# Binding beside an acyl-CoA thioesterase's phenylalanine loop

A loop phenylalanine marks this site on an alphaproteobacterial acyl-CoA thioesterase, near a helix that begins with two glycines.

Target sequence: MDLTATQAQATGQEITLRTIAMPEDTNPAGDIFGGWLLSQMDLAAFARSSEFCGHRTVTAAVREMTFRKPVKVGDTVLIHTSIVKTGRTSMTLQVEAWRRHRQTAPEKVTEGIFIMVAVDDDGQPRPLNLREAAAAESV

Starting minibinder, 88 residues: SREEVIRRLIRESVEAEGLDISEEVEEKLFEALLEAVNSGDSNRAPLPGGFYSKVYEGEIDGKTFFVEAVFLDGENETVVLVQVNRIS

Predicted starting complex, target first:
């Protein structure tokens, strides 16, 4: 009961990070650096994956990044994450960055797939310790 | 290919930033970025999480551009994001 409800809740999409784009994060054109936004997305992926598996995680790959809209100073940035697949040591996360300007609905600005890997204290990949992982393939 | 990925990321950024530039300027941006990516010199800036960036700032057809490419450090240095801005 508790384990099943916890697994379903722990993998679904949720807001994992909320922050504000600040002037110090701007490039020479006055727009927010893409690297800053990516760093926020990566931090959210780390937070979500490490909470899910109970271990420190590292980013092994980032794929299918799509840049839709720029982020401007003063925007609220909302990072949504979901865990869409797990392997022996890895977690595949859908990560979405949304901006919110005060009077409009949030709009997606960037998204990507983050492959996160659980690691031990020596930085070596380790099993997720998900004893029931095989049940996720019933479909 | 790596080049096809870089071209796609440039095009997506140009569209997202609303830049009105020709295909010739897009191609020149690609070649400038590819040269910066392939230089292998020490002009990269580290970012958290094992990422780093390389930047190009320069003039193409009388207009000044700033281009940021973000990489995940590793065996094949994967370009994960490109941002193109016109400073003028």
């Amino acid at each position: 009961m508790d384990l099943t409800a916890t697994q379903a809740q722990a993998t679904g999409q949720e807001i994992t990070l909320r922050t504000i784009a600040m002037p110090e994060d701007t490039n020479p054109a006055g727009d927010i650096f893409g690297g800053w936004l990516l760093s926020q997305m990566d931090l959210a992926a780390f937070a979500r994956s490490s909470e899910f598996c109970g271990h420190r995680t590292v980013t092994a790959a980032v794929r299918e990044m799509t840049f839709r809209k720029p982020v401007k100073v003063g925007d609220t940035v909302l990072i949504h994450t979901s865990i869409v697949k797990t392997g022996r040591t890895s977690m595949t996360l859908q990560v979405e960055a949304w901006r919110r300007h005060r009077q409009t609905a949030p709009e997606k600005v960037t998204e990507g797939i983050f492959i996160m890997v659980a690691v031990d204290d020596d930085g070596q990949p380790r099993p997720l310790n998900l004893r029931e992982a095989a049940a996720a393939e019933s479909v | 290919s790596r080049e096809e990925v870089i071209r796609r990321l440039i095009r997506e950024s140009v569209e997202a930033e609303g830049l009105d530039i020709s295909e010739e300027v897009e191609e020149k941006l690609f070649e400038a970025l590819l040269e910066a990516v392939n230089s292998g010199d020490s002009n990269r800036a580290p970012l958290p999480g094992g990422f780093y960036s390389k930047v190009y700032e320069g003039e193409i057809d009388g207009k000044t551009f700033f281009v940021e490419a973000v990489f995940l450090d590793g065996e094949n240095e994967t370009v994960v994001l490109v941002q193109v801005n016109r400073i003028s």

That phenylalanine is target F67, and the glycines are G34 and G35. The binder lays its first helix against the F67 loop and spreads a four-stranded sheet across the rest of the site. All complexes here are modeled, and all binding outcomes are predictions rather than measurements. Each variant is built from the running best and compared with it, and its substitutions carry forward only if it ranks higher.

## The helix and the sheet face

A16->G/F66->V ranks far lower than the start. In helix 1, glycine barely reaches target F67 and R68, where alanine rested. On strand 3, valine gives up the ring's contacts with target N27, P28 and F33. Either loss could be responsible.

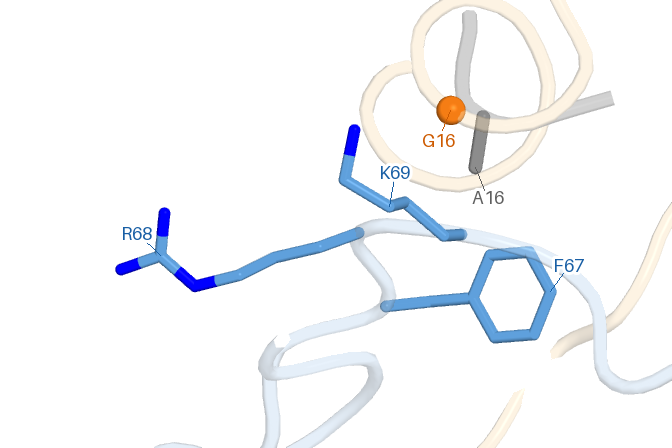
A16->G beside target F67, R68 and K69, with the old side chain gray, the new orange and the target blue. Throughout, dashed lines are the polar contacts of just the one model drawn; some don't hold up in repeat predictions, and the text doesn't count them.

L81->M, on strand 4, is predicted to be neutral. Leucine and methionine both lie against target G34, so similarly sized nonpolar side chains seem interchangeable here. Leucine stays.

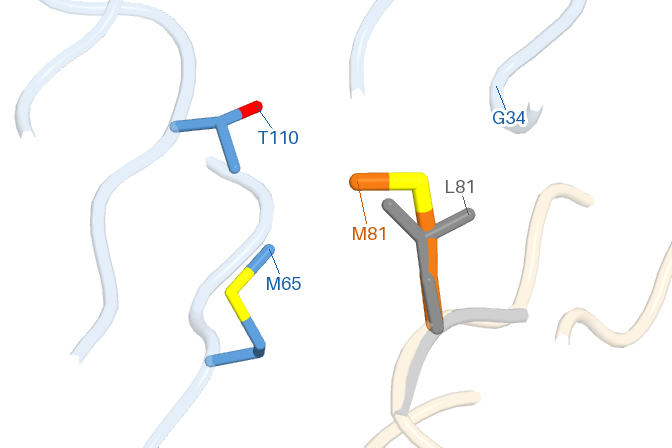
L81->M with target G34, M65 and T110.

V55->F/R86->Q improves predicted binding and becomes the running best. On strand 2, the new ring reaches target F33, whereas valine had no steady partner. Position 86 only grazes target A29 either way, so aromatic packing is the likelier explanation, though it is not isolated.

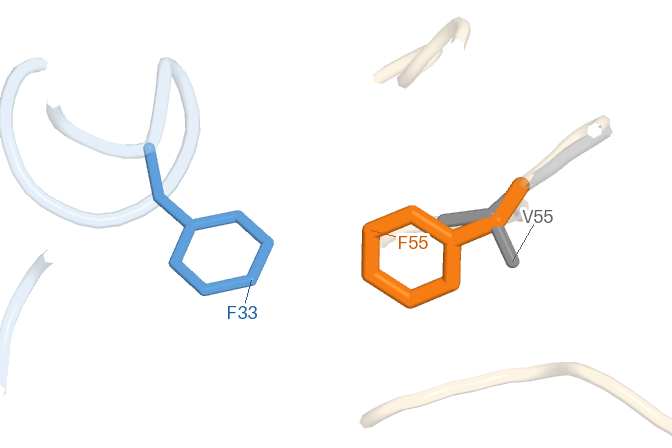
V55->F with target F33.

E68->D/V80->F underperforms badly in silico. On strand 3, the glutamate had hydrogen-bonded to the backbone of target G34 and G35, while the strand 4 valine touched target V62. The variant cannot be placed confidently; aspartate may be too short, phenylalanine too bulky, or both.

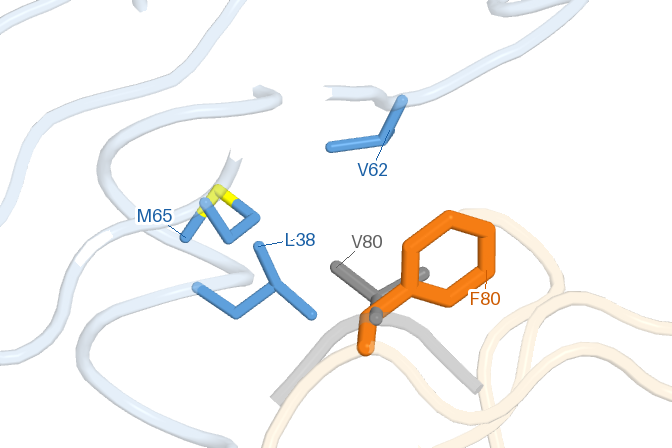
V80->F with target L38, V62 and M65.

E68->P is predicted to be strongly deleterious, and no reliable pose emerges. A carboxylate suits the free backbone amides at the start of the target's helix. Proline cannot replace those hydrogen bonds and may also distort the binder's strand.

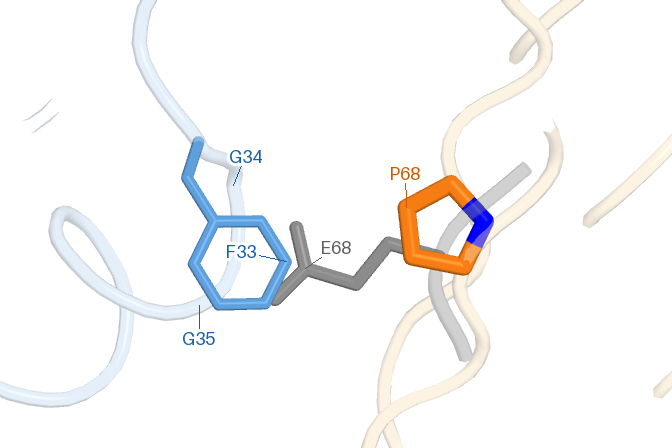
E68->P with target F33, G34 and G35.

E17->F outperforms the running best in silico and is kept. The helix 1 glutamate touched target P70 but sat near the like charge of D31. Phenylalanine packs against target D31, F67 and P70, plausibly replacing repulsion with buried surface, although binder L81 loses touch with F67.

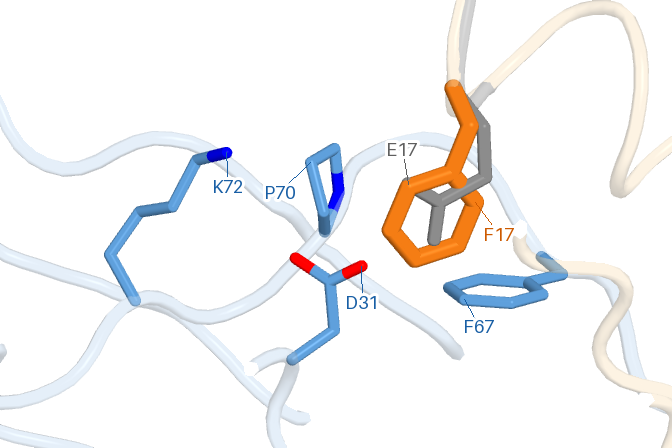
E17->F with target D31, F67, P70 and K72.

With V80->Y/N85->R, predicted binding is sharply reduced. On strand 4, valine had nestled among target L38, V62 and M65, and asparagine had hydrogen-bonded to target N27 and D31. Both replacements are larger and may not fit, but there is no dependable pose to inspect.

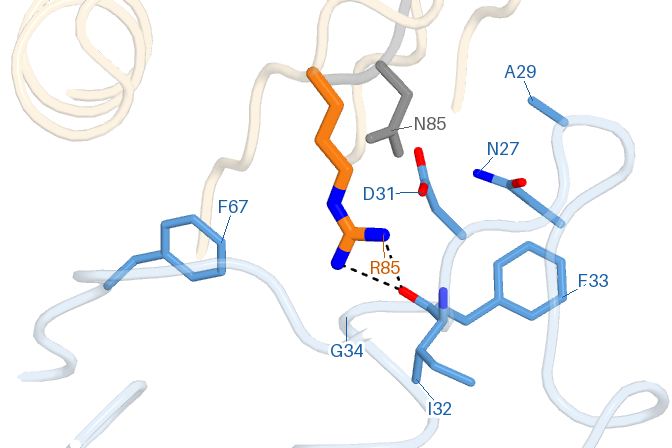
N85->R with nearby target residues, including N27, A29 and D31.

E12->S/G74->N ranks higher, and both substitutions carry forward. Position 12 trades a hydrogen bond to the target's F67 backbone for packing against T66, while the new loop asparagine only brushes target A60. Binder V5 and L9 now meet target E64, and binder R8 forms a salt bridge with it, as binder S13 leaves F67. Helix 1 may be settling more favorably, though neither substitution can take sole credit.

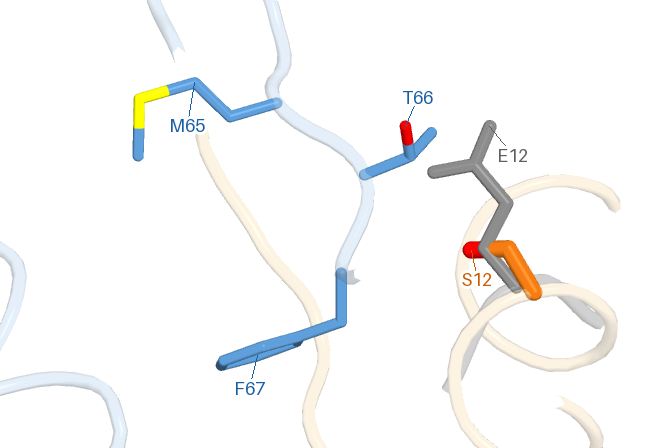
E12->S with target M65, T66 and F67.

## Around target F67

Q83->D reduces predicted binding. The strand 4 glutamine hydrogen-bonds to the backbone of target I32 and G34 and leans on F67. Aspartate loses those bonds and scarcely touches the site, probably because it is shorter and has no side-chain donor.

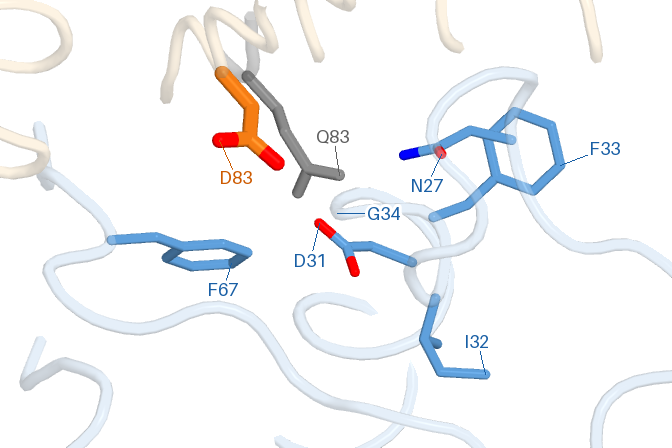
Q83->D with surrounding target residues, including I32, G34 and F67.

F17->E, a reversion, ranks much lower. Glutamate retains target P70 but loses the packing against D31 and F67 and puts negative charge back beside D31. This supports the earlier reading that an uncharged ring suits this spot.

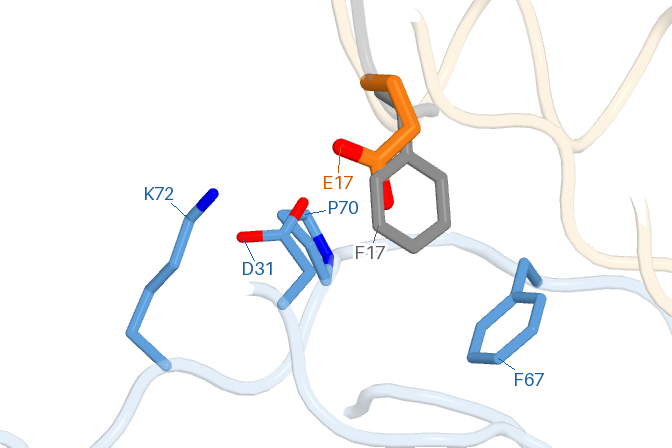
F17->E with target D31, F67, P70 and K72.

L81->V/Q83->E underperforms by a wide margin in silico. Valine keeps target M65 and F67 but no longer reaches G34. Glutamate has glutamine's length yet loses the backbone bonds to target I32 and G34, suggesting that the amide matters, although the valine may share the blame.

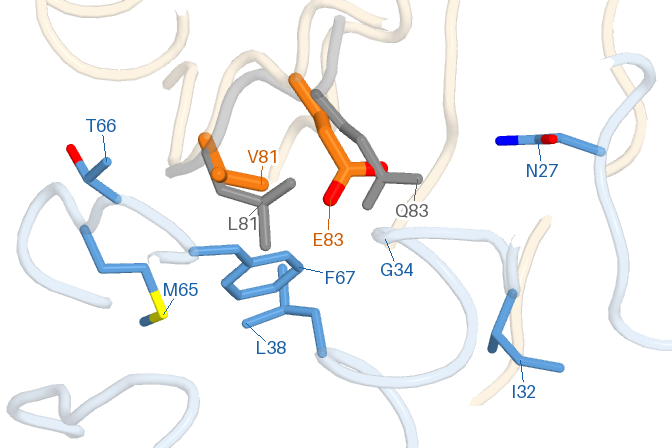
L81->V/Q83->E with target residues including I32, G34, M65 and F67.

## The sheet over the target helix and its flanks

F51->W/Q86->M is predicted to be deleterious. On strand 2, tryptophan keeps phenylalanine's contacts with target L38, D42 and V62 and adds a hydrogen bond to D42. Position 86 still only skims target A29. Binder F17 loses target D31, but the contacts do not clearly explain the decline.

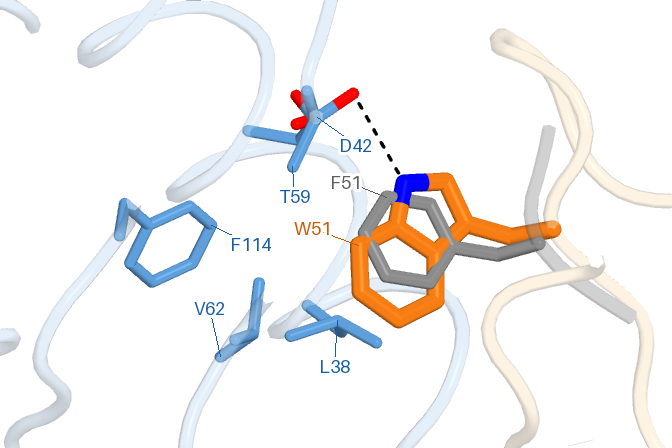
F51->W with target L38, D42, T59, V62 and F114.

F51->G/S53->F greatly reduces predicted binding. Glycine abandons target L38, D42 and V62. Position 53, formerly just grazing target G35, now puts a ring on F33, while binder F55 loses that same partner. The new ring seems to replace an existing contact without making up for the vacated patch.

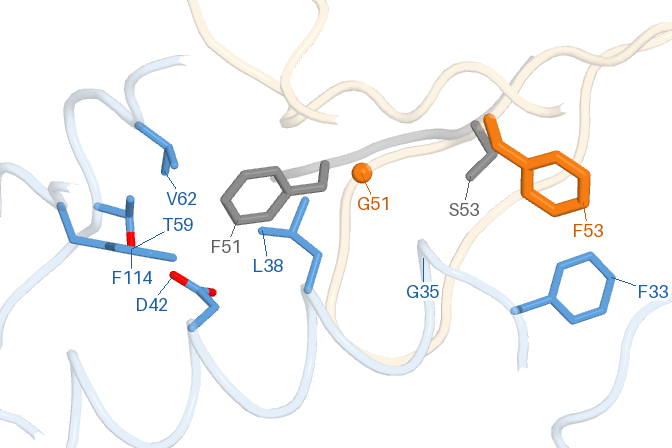
F51->G/S53->F with target residues including F33, L38, D42 and V62.

P48->Y/V80->N ranks lower. On strand 1, tyrosine reaches target L43, whereas proline hardly touched target S39. Asparagine keeps the main-chain hydrogen bond to target M65 and adds a bond to the V62 backbone, but sheds valine's packing against L38 and M65. That nonpolar loss may outweigh the gains.

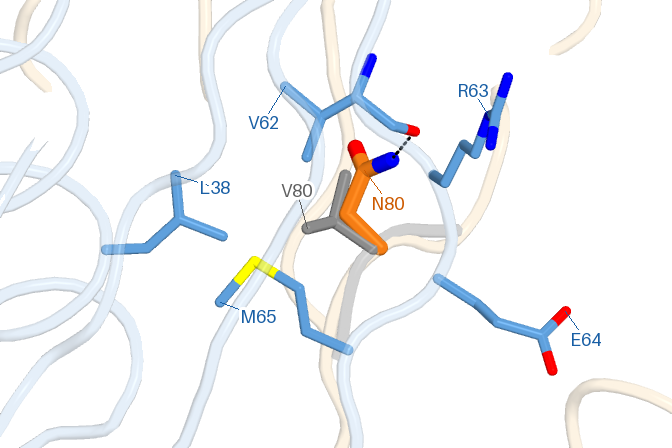
V80->N with target L38, V62, R63, E64 and M65.

For E57->L/Q83->S, predicted binding is much reduced. Position 57, on strand 2, remains at the fringe of target P28. Serine still touches target F67 but lacks the backbone bonds to I32 and G34, the likelier cause. As with the other position 83 variants, helix 1 also loses contacts with target T66, F67 and D31.

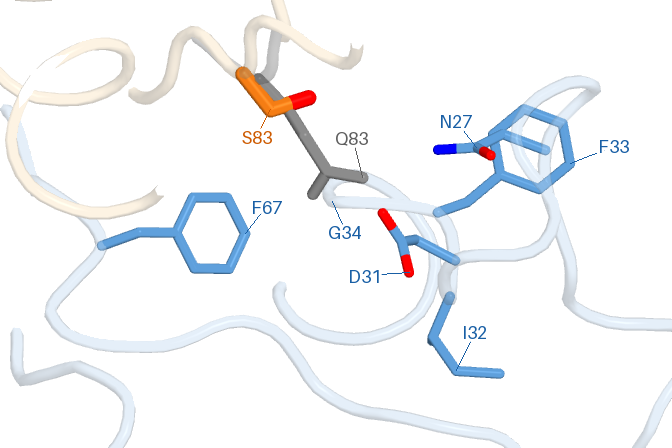
Q83->S with neighboring target residues, including I32, G34 and F67.

V5->F/F51->W underperforms in silico. In helix 1, phenylalanine loses valine's contact with target E64, and binder R8 loses its salt bridge. Tryptophan again keeps the old packing and bonds to target D42. Both variants carrying it rank lower, but it is never tested alone.

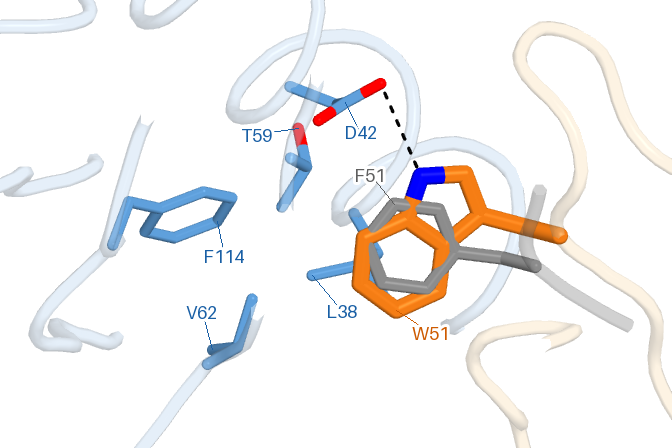
F51->W with target L38, D42, T59, V62 and F114.

A16->G/V70->E is predicted to be highly deleterious. Glycine again loosens contact with target F67 and R68 and may destabilize helix 1. On strand 3, glutamate keeps valine's contact with target L38, adds G34 and G35, and hydrogen-bonds to the G35 backbone. Burying another carboxylate beside binder E68 could be costly, though the two effects cannot be separated.

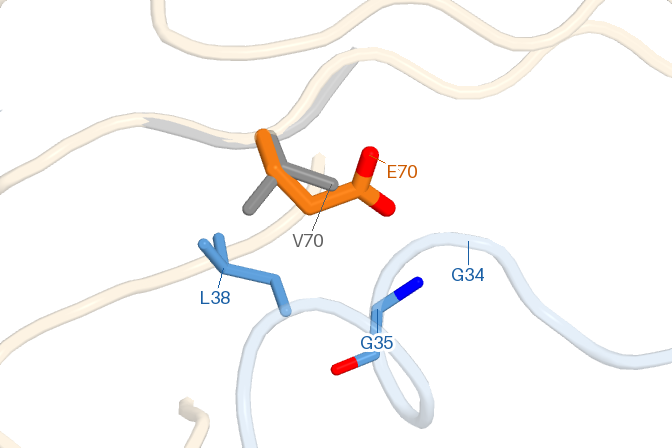
V70->E with target G34, G35 and L38.

V80->R ranks lower. Like asparagine, arginine bonds to the target's V62 backbone and preserves the main-chain pairing with M65, but gives up packing against L38 and M65. Although binder L81 picks up target L38, this lone substitution suggests that valine's compact nonpolar fit is worth more than an extra hydrogen bond.

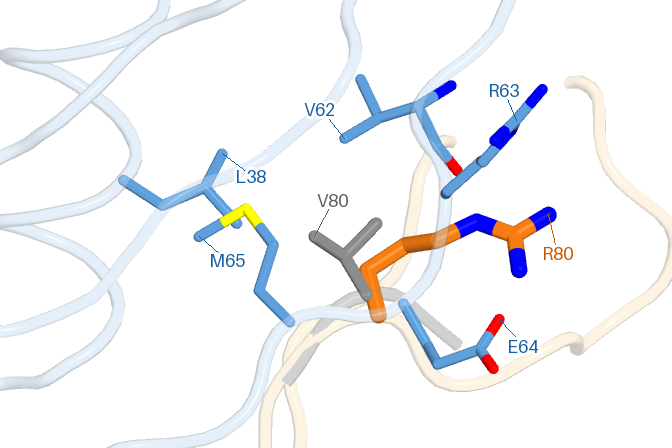
V80->R with target L38, V62, R63, E64 and M65.

## The whole interface

The overall best design carries E12->S/E17->F/V55->F/G74->N/R86->Q. It ranks far higher than the start, with a confidently predicted interface.

Final sequence: SREEVIRRLIRSSVEAFGLDISEEVEEKLFEALLEAVNSGDSNRAPLPGGFYSKFYEGEIDGKTFFVEAVFLDNENETVVLVQVNQIS

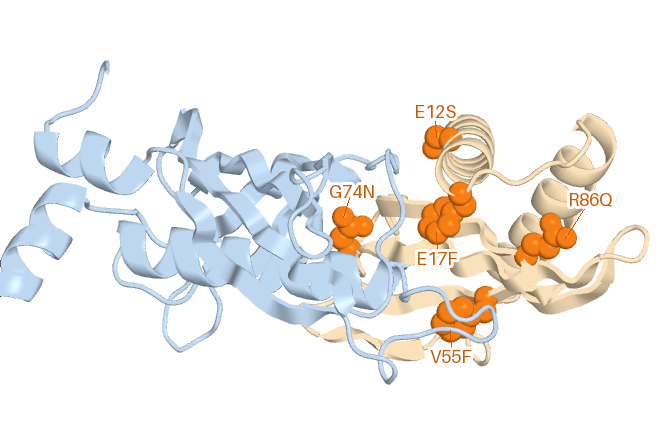
The final complex, with the target pale blue, the binder pale orange and side chains that differ from the start as orange spheres.

The predictions favor polar side chains that reach the target's backbone: glutamate at binder position 68 for G34 and G35, and glutamine at 83 for I32 and G34. Binder N85 extends this network to target N27 and D31.

Around that center, they favor nonpolar packing. The clearest case is phenylalanine at 17, against target D31, F67 and P70, followed by valine at 80, where the binder's strand pairs with target M65. Paired substitutions lend more tentative support to phenylalanine at 51 over target L38 and V62, rings at 55 and 66 against target F33, and alanine at 16 against target F67. In the favored arrangement, binder V5, R8 and L9 also gather around target E64.

The models argue against negative charge beside target D31, proline at 68, loss of the amide at 83, bulky or polar residues at 80, and trimming packed side chains to glycine. An added hydrogen bond is no guarantee of better predicted binding, especially when it costs nonpolar contact.